# Designing a minibinder for an Aureimonas NUDIX domain-containing protein

Target, the NUDIX domain-containing protein: MMTSRLAVSACLFDPQGRVLLVKRRNEPFAGRWSLPGGRVEAGESLAQAVHREVLEETGVTACSPTLLRRIEAGDGHNKFVIAVFFGTVEQPAQAGDDAAAVALVDVVALARLAETEGVTPGLVEIVTMAQQRLRETGGALASDRS

Starting minibinder: NNFDEEEVRRLMAAAKRGEVSEKIVDKLEKQLERAKKLVAGKRSKEVDHLLAVAERTLKKAKEVLAKGASAEIRSVVYQRLAKVLLKIAKQ

The two are predicted to dock like this:
């Protein structure tokens, strides 16, 4: 069951450059803002999992999500991999179908959000990295195409 | 005339295989109407929430179909609608 230890998340920017965040419902870090995402289900590709989690939590669909990096977590007995994607959304979502709270946040305001409401560990760093990758690719979102 | 759980599961599997035509959306819409009848005497906050999710997901399904969204996106949306219908039926 190797796919049960794999998760995805997506760092998605709207046309104004704001990042799409969801408020976590469950521990750990309940009540903190994070990227939309969750565990990969059996039989799912990483791209399918990204689209499913984004739709379920925010009610919108991601445009051309591209792998940013993999983050390893856990210890030697319980290794856990998060495949982080970046991309865009065309329309701002309202609070999503299954998500309790959804926000579009200016990247420059993200540090303040971390101080006032809390974010999951590493969120600011990942969003900053994704923002830079998006700028570097310009209109070419699939950097892994050969 | 009754909600058909087996049909919804077949539609979900078809969408997963990439069968993402308008007919799938039409059939899921019919099952939503039957699910509403199924739970009409059982209304609760959870049922109301699930019905609202189903209506918004159906609207999204029609939107992505009309926009010509990729088969992958349409597949995900149609599967979501089917899943919500199955949750409603368990109430």
């Amino acid at each position: 069951m190797m796919t049960s230890r794999l998760a995805v998340s997506a760092c998605l920017f709207d046309p104004q450059g704001r990042v799409l965040l969801v408020k976590r419902r469950n521990e750990p870090f309940a009540g903190r803002w994070s990227l939309p995402g969750g565990r990969v289900e059996a039989g799912e590709s990483l791209a399918q999992a990204v689209h499913r989690e984004v739709l379920e939590e925010t009610g919108v669909t991601a445009c051309s999500p591209t792998l940013l990096r993999r983050i390893e977590a856990g210890d030697g007995h319980n290794k856990f991999v998060i495949a982080v994607f970046f991309g865009t959304v065309e329309q701002p979502a309202q609070a999503g179908d299954d998500a309790a709270a959804v926000a579009l946040v200016d990247v420059v305001a993200l540090a303040r959000l971390a101080e006032t409401e809390g974010v999951t560990p590493g969120l600011v760093e990942i969003v900053t990295m994704a923002q830079q990758r998006l700028r570097e690719t310009g209109g070419a979102l699939a950097s892994d195409r050969s | 005339n009754n909600f058909d759980e087996e049909e919804v599961r077949r539609l979900m599997a078809a969408a997963k295989r990439g069968e993402v035509s308008e007919k799938i959306v039409d059939k899921l819409e019919k099952q939503l109407e039957r699910a509403k009848k199924l739970v009409a005497g059982k209304r609760s906050k959870e049922v109301d929430h699930l019905l609202a999710v189903a209506e918004r997901t159906l609207k999204k399904a029609k939107e992505v179909l009309a926009k010509g969204a990729s088969a992958e996106i349409r597949s995900v949306v149609y599967q979501r609608l089917a899943k919500v219908l199955l949750k409603i039926a368990k109430q």

All structures and binding changes here are computed predictions, not measurements.

## Binder positions 60, 80 and 83

Problem: Design 1 mutates binder lysine 60 to glutamate and lysine 83 to proline. Lys60, on helix 3, grazes target Leu55, Gly59 and Val60. Lys83, on helix 4, forms a salt bridge with target Glu41 but lies near the target's like-charged Arg52. Would this variant outcompete the starting baseline?

Solution: No, it is predicted to lose by a wide margin. No reliable bound arrangement emerges. Proline probably disrupts the helix, though the charge reversal may also contribute.

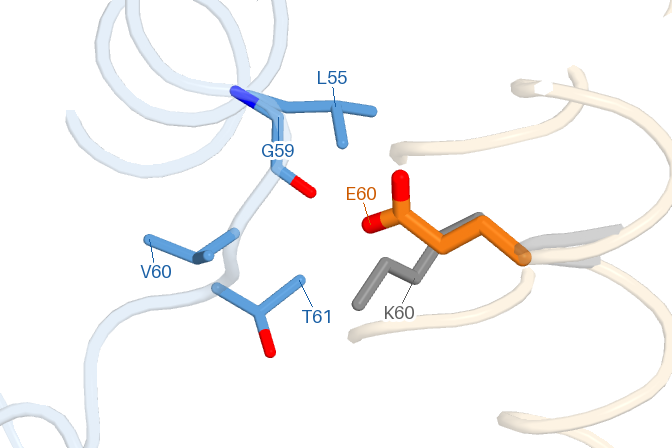
Binder lysine 60 (gray) to glutamate (orange), overlaid on the baseline pose, with target Leu55, Gly59, Val60 and Thr61 (blue). Dashes in these pictures mark polar contacts in a single prediction; only those that persist from model to model count as bonds in the text.

Problem: Design 2 mutates binder lysine 60 to arginine and arginine 80 to tyrosine. Lys60 only brushes the target, while Arg80, on helix 4, rests against target Leu55 and Glu56. Should this pair be avoided?

Solution: No, it boosts predicted binding and becomes the baseline. Arg60 reaches target Thr61 and Gln91. Tyr80 keeps the old packing and adds target Asp97, hydrogen bonding to its backbone and side chain. Binder Arg56 also gains bonds to target Gln94 and Ala95. Tyrosine's ring and hydroxyl plausibly suit this partly greasy, partly polar patch, but either mutation could drive the gain.

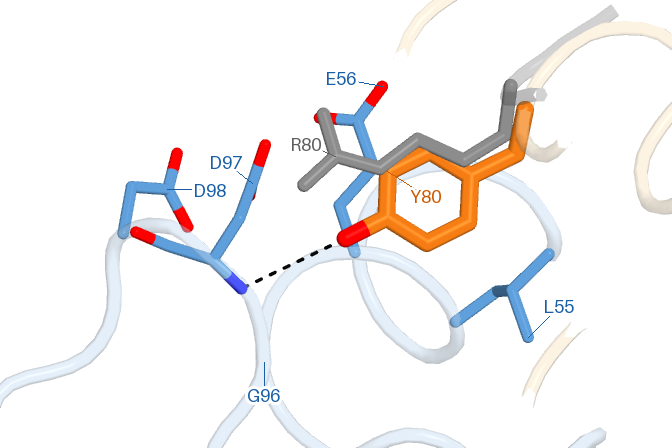
Binder arginine 80 to tyrosine, with target Leu55, Glu56 and Asp97.

## Binder position 72 and the surrounding face

Problem: Design 3 mutates binder arginine 60 to glutamate and glutamate 72 to aspartate. Arg60 touches target Thr61 and Gln91, and Glu72, on helix 4, touches target Gln48. Would you keep this variant or drop it?

Solution: Drop it; modelled binding suffers badly. Asp72 still meets target Gln48, while Glu60 hydrogen bonds to target Thr61 but loses Gln91. A negative charge may be poorly suited to the nearby backbone oxygens.

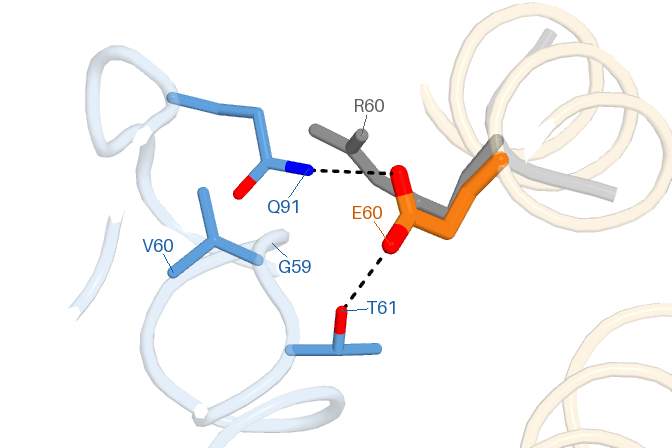
Binder arginine 60 to glutamate, with target Gly59, Thr61 and Gln91.

Problem: Design 4 mutates binder glutamate 72 to serine and lysine 87 to arginine. Glu72 leans on target Gln48, and Lys87, on helix 4, forms a salt bridge with target Asp97. Is the binder likely to become stickier?

Solution: No, it is expected to be far less sticky. Ser72 hardly reaches target Gln48, Arg87 finds no lasting partner, and binder Arg60 and Tyr80 lose some packing. Conserving charge apparently does not guarantee a salt bridge.

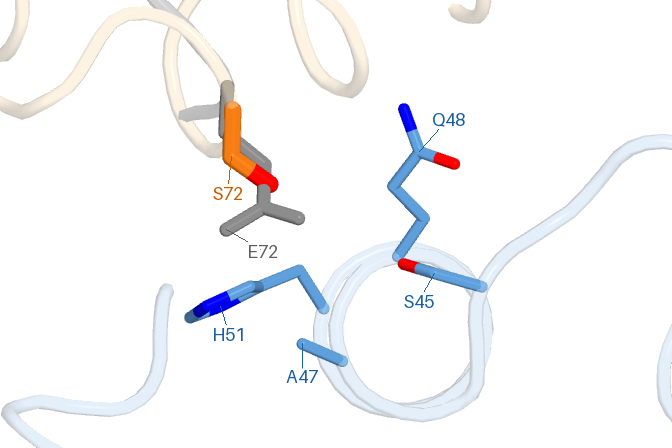
Binder glutamate 72 to serine, with target Ser45, Gln48 and His51.

Problem: Design 5 mutates binder leucine 50 to glutamine and glutamate 72 to isoleucine. Leu50, on helix 3, skims target Asp97, and Glu72 contacts target Gln48. Is binding diminished?

Solution: Yes, predicted binding is greatly diminished, and the binder's placement becomes uncertain. Isoleucine may fit poorly beside a polar amide, or losing leucine may weaken the binder's own packing.

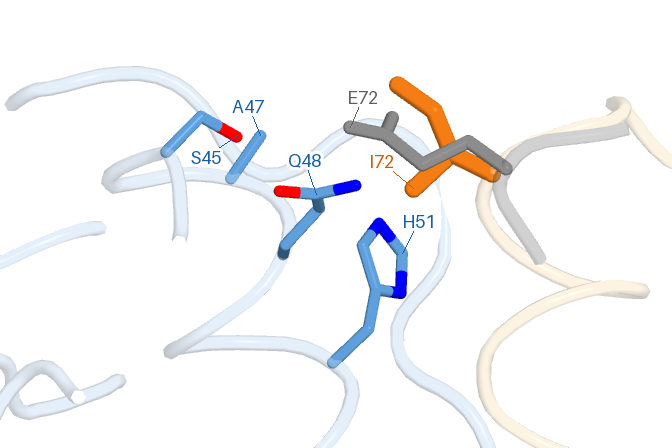
Binder glutamate 72 to isoleucine, with target Ser45, Gln48 and His51.

Problem: Design 6 mutates binder arginine 56 to methionine and glutamate 72 to arginine. Arg56, on helix 3, hydrogen bonds to target Gln94 and the Ala95 backbone, while Glu72 meets target Gln48. Can this pair be regarded as beneficial?

Solution: No, it is predicted to be highly detrimental, leaving no dependable complex to inspect. Methionine cannot donate arginine's hydrogen bonds, which may matter alongside the charge reversal at 72.

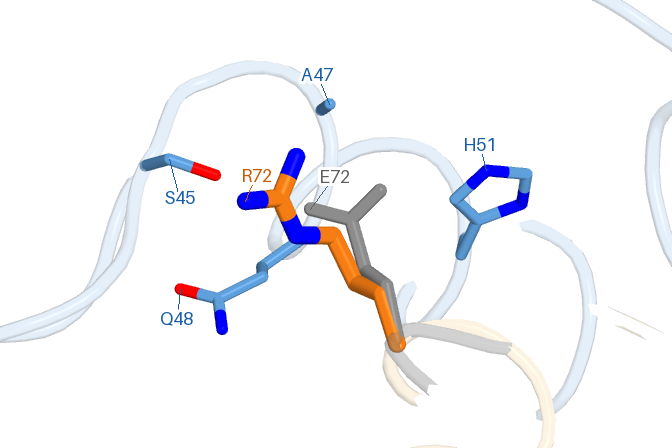
Binder glutamate 72 to arginine, overlaid on the baseline pose, with target Gln48 and His51.

Problem: Design 7 mutates binder glutamate 72 to alanine and valine 84 to leucine. Glu72 sits against target Gln48, and Val84, on helix 4, just reaches target Asp97. Would this variant outcompete the baseline?

Solution: No, it is predicted to lose. Leu84 now presses against target Asp97, but Ala72 makes no consistent contact. A hydrocarbon beside a charged residue probably offers too little in exchange.

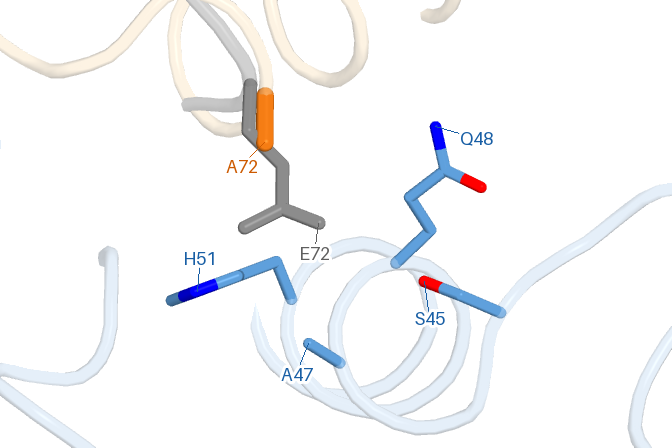
Binder glutamate 72 to alanine, with target Ser45, Gln48 and His51.

## Around target His51 and Gly59

Problem: Design 8 mutates binder arginine 56 to asparagine and valine 76 to isoleucine. Arg56 bonds to target Gln94 and Ala95, while Val76, on helix 4, lies against target His51 and Arg52. Should this pair be avoided?

Solution: No, it greatly boosts predicted binding and becomes the baseline, with Arg60 and Tyr80 retained. Ile76 extends its packing to target Gln48. Asn56 touches target Gln94 and hydrogen bonds to the Gly59 backbone. Binder Arg60 leaves target Thr61 and bonds to the Pro92 backbone, while binder Glu63 and Glu72 gain hydrogen bonds to target Gln91 and Gln48, respectively. Together, the mutations seem to seat both helices better.

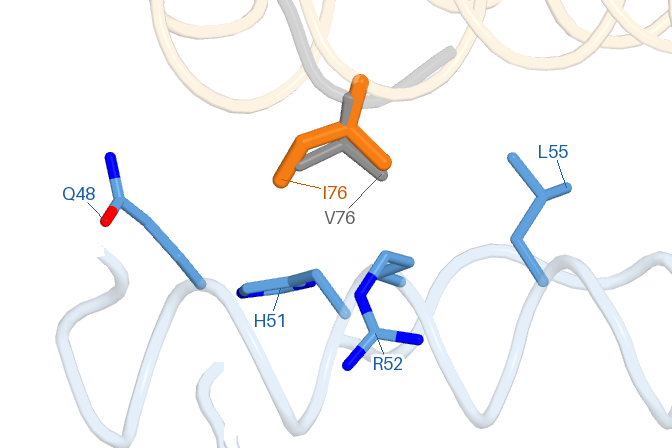
Binder valine 76 to isoleucine, with target Gln48, His51 and Arg52.

Problem: Design 9 mutates binder isoleucine 73 to serine and isoleucine 76 to valine. Both isoleucines touch target His51, and Ile76 also meets target Gln48 and Arg52. Would you keep this variant or drop it?

Solution: Drop it; computed binding suffers heavily. Val76 retains the same partners, but Ser73 scarcely touches target His51, and binder His49, Val53 and Asn56 lose contacts. Lost hydrophobic bulk at 73 is a plausible cause, though it is not tested alone.

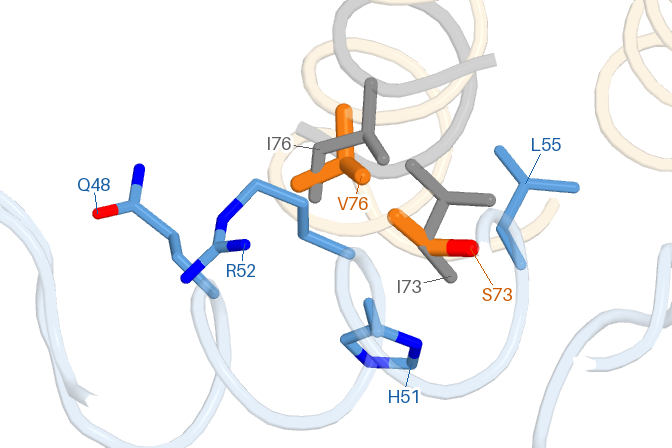
Binder isoleucine 73 to serine and isoleucine 76 to valine, with target Gln48, His51 and Arg52.

Problem: Design 10 mutates binder arginine 60 to lysine and glutamate 72 to alanine. Arg60 hydrogen bonds to the target backbone at Gly59 and Pro92, and Glu72 to target Gln48. Is the binder likely to become stickier?

Solution: No, it is modelled as much less sticky. Lys60 trades the backbone bonds for packing against target Thr61 and a bond to Gln91, while Ala72 has no stable partner. Lysine's single amine probably cannot bridge the sites that arginine's broad tip spans.

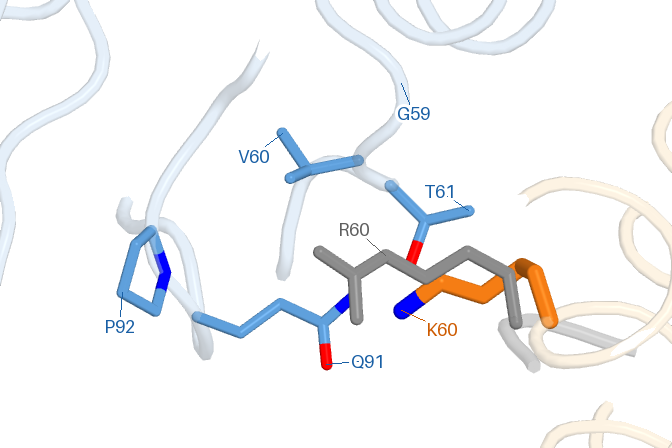
Binder arginine 60 to lysine, with target Gly59, Thr61, Gln91 and Pro92.

## The target loop from Gln91 to Asp98

Problem: Design 11 mutates binder glutamate 63 to glycine and lysine 87 to asparagine. Glu63, on helix 3, hydrogen bonds to target Gln91, and Lys87 forms salt bridges with target Asp97 and Asp98. Is binding diminished?

Solution: Yes, sharply in the prediction, which yields no convincing complex. Neutral asparagine cannot form those salt bridges, and flexible glycine may loosen helix 3.

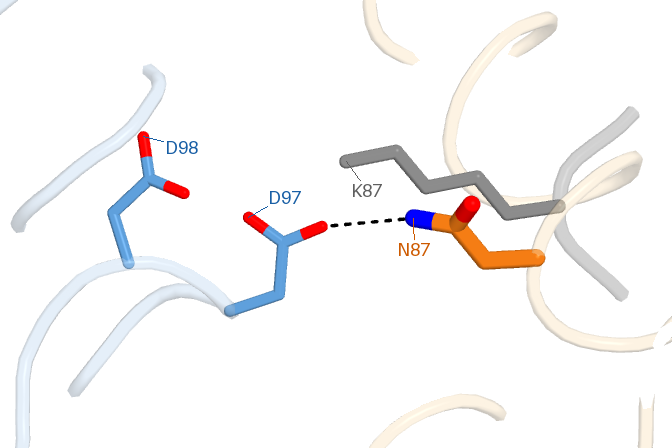
Binder lysine 87 to asparagine, with target Asp97 and Asp98.

Problem: Design 12 mutates binder arginine 60 to tyrosine and glutamate 63 to proline. Both original residues contact target Gln91, and Arg60 also bonds to target Gly59 and Pro92. Can this pair be regarded as beneficial?

Solution: No, it is very detrimental to predicted binding, and the binder cannot be placed reliably. Proline likely distorts the helix, and tyrosine is unlikely to reproduce arginine's bonding.

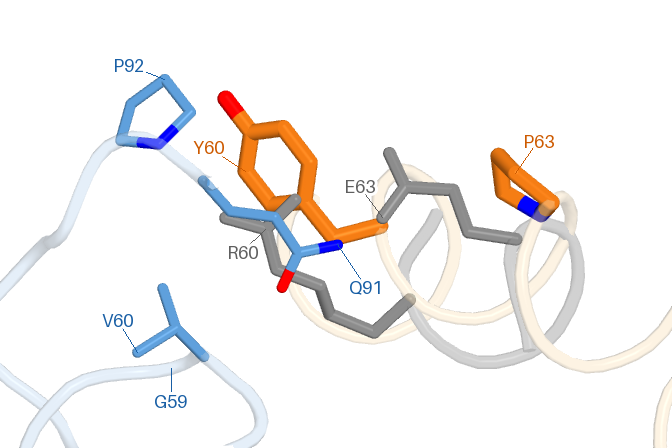
Binder arginine 60 to tyrosine and glutamate 63 to proline, with target Gly59, Gln91 and Pro92.

Problem: Design 13 mutates binder glutamate 63 to threonine and lysine 87 to histidine. Glu63 bonds to target Gln91, and Lys87 pairs with target Asp97 and Asp98. Would this variant outcompete the baseline?

Solution: No, it is expected to fall far behind. Thr63 only grazes target Gln91, and His87 holds no steady contact. Binder Lys67 gains a salt bridge to target Glu90, but other helix 3 contacts disappear. Both replacements may be too short, and histidine is mostly uncharged at neutral pH.

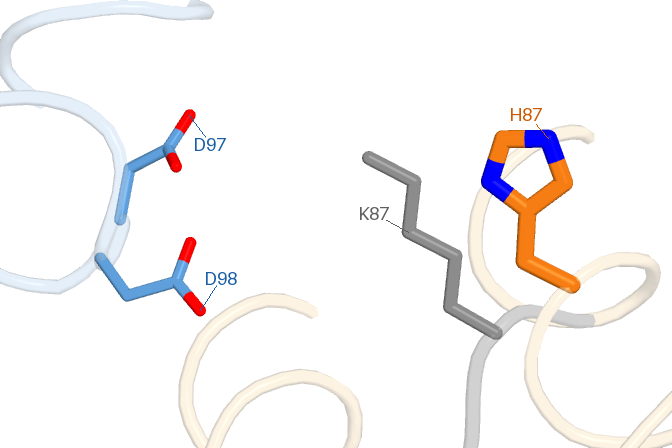
Binder lysine 87 to histidine, with target Asp97 and Asp98.

## Target Leu55 and the adjoining loops

Problem: Design 14 mutates binder histidine 49 to aspartate and tyrosine 80 to leucine. His49, on helix 3, hydrogen bonds to the target's Gly96 backbone. Tyr80 rests on target Leu55 and bonds to Glu56 and Asp97. Should this pair be avoided?

Solution: Yes, predicted binding drops steeply, with no trustworthy bound structure. Leucine lacks tyrosine's hydroxyl, and Asp49 may be repelled by the target's acidic loop.

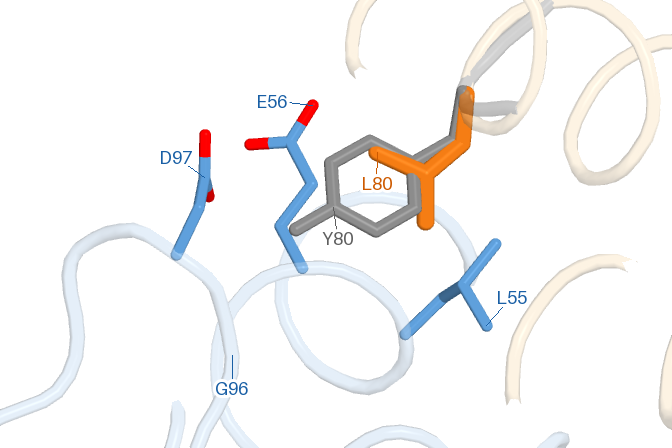
Binder tyrosine 80 to leucine, overlaid on the baseline pose, with target Leu55, Glu56 and Asp97.

Problem: Design 15 mutates binder isoleucine 73 to leucine and tyrosine 80 to lysine. Ile73 contacts target His51, while Tyr80 spans target Leu55, Glu56 and Asp97. Would you keep this variant or drop it?

Solution: Drop it; modelled binding suffers severely, and the interface is unresolved. A positive charge may be no substitute for the ring and hydroxyl, even beside acidic residues, though leucine's different branching could also matter.

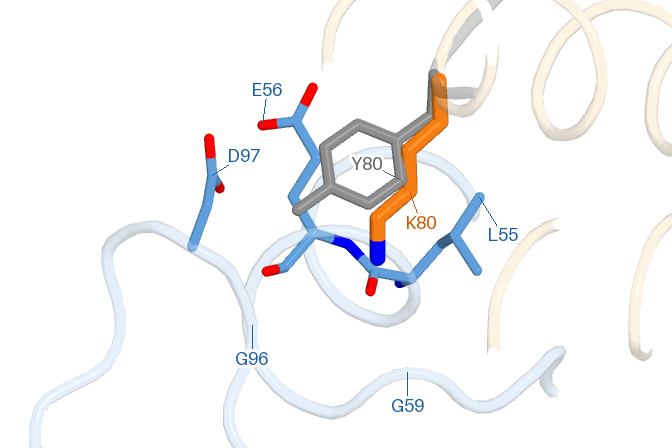
Binder tyrosine 80 to lysine, overlaid on the baseline pose, with target Leu55, Glu56 and Asp97.

Problem: Design 16 mutates binder arginine 60 to lysine and glutamate 63 to lysine. Arg60 bonds to the target backbone at Gly59 and Pro92, and Glu63 to target Gln91. Is the binder likely to become stickier?

Solution: No, it is predicted to be far less sticky, without a well-defined complex. The lysines may break up this hydrogen bond network and, sitting a helical turn apart, repel each other.

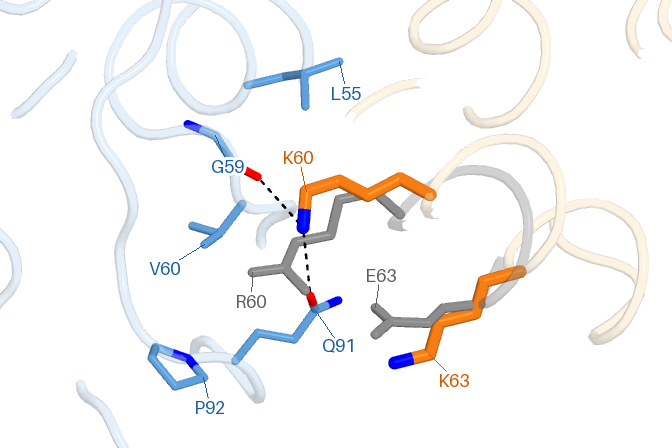
Binder arginine 60 to lysine and glutamate 63 to lysine, overlaid on the baseline pose, with target Gly59, Gln91 and Pro92.

Problem: Design 17 mutates binder asparagine 56 to threonine and isoleucine 73 to asparagine. Asn56 bonds to the target's Gly59 backbone and touches Gln94, while Ile73 lies against target His51. Is binding diminished?

Solution: Yes, computed binding is greatly diminished, and the new contacts are too uncertain to read. Threonine may not reach the target backbone, and Asn73 probably sacrifices hydrophobic packing.

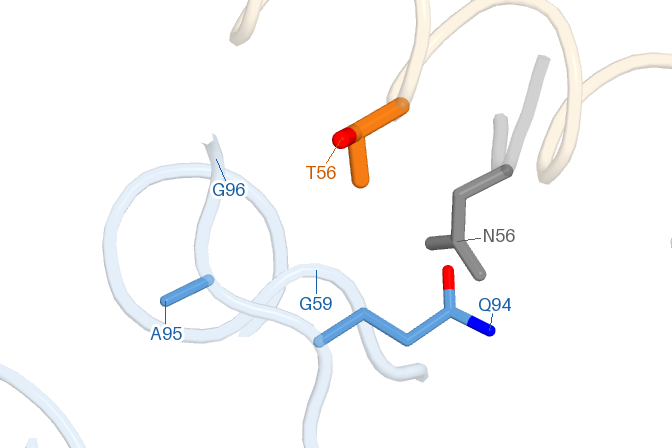
Binder asparagine 56 to threonine, with target Gly59 and Gln94.

## The whole interface

Design 8 is the best overall, with far better predicted binding than the start. It carries arginine 56 to asparagine, lysine 60 to arginine, valine 76 to isoleucine and arginine 80 to tyrosine.

Final sequence: NNFDEEEVRRLMAAAKRGEVSEKIVDKLEKQLERAKKLVAGKRSKEVDHLLAVAENTLKRAKEVLAKGASAEIRSIVYQYLAKVLLKIAKQ

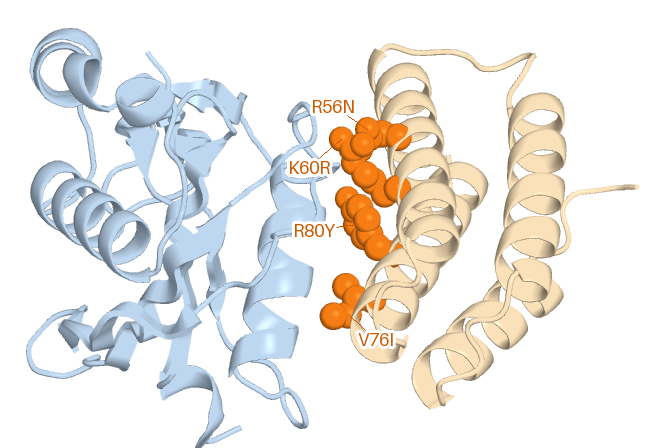
The final complex, with the target pale blue, the binder pale orange and the mutated side chains as orange spheres.

Because the mutations come in pairs, preferences at single positions are inferences. On binder helix 4, the predictions favor hydrophobic Ile73, Ile76 and Val77 against the target helix bearing His51 and Leu55. They also favor Tyr80's ring and hydroxyl linking that helix to target Asp97, Glu72 reaching target Gln48, and positive Lys87 beside target Asp97 and Asp98.

On binder helix 3, they favor hydrogen bonding side chains: His49, Asn56 and Arg60 for the target's loop backbone, and Glu63 for target Gln91. They argue against proline or glycine within these helices, polar residues at 73, and replacing binder Arg60, Glu63, Glu72, Tyr80 or Lys87, even where a substitute keeps the charge.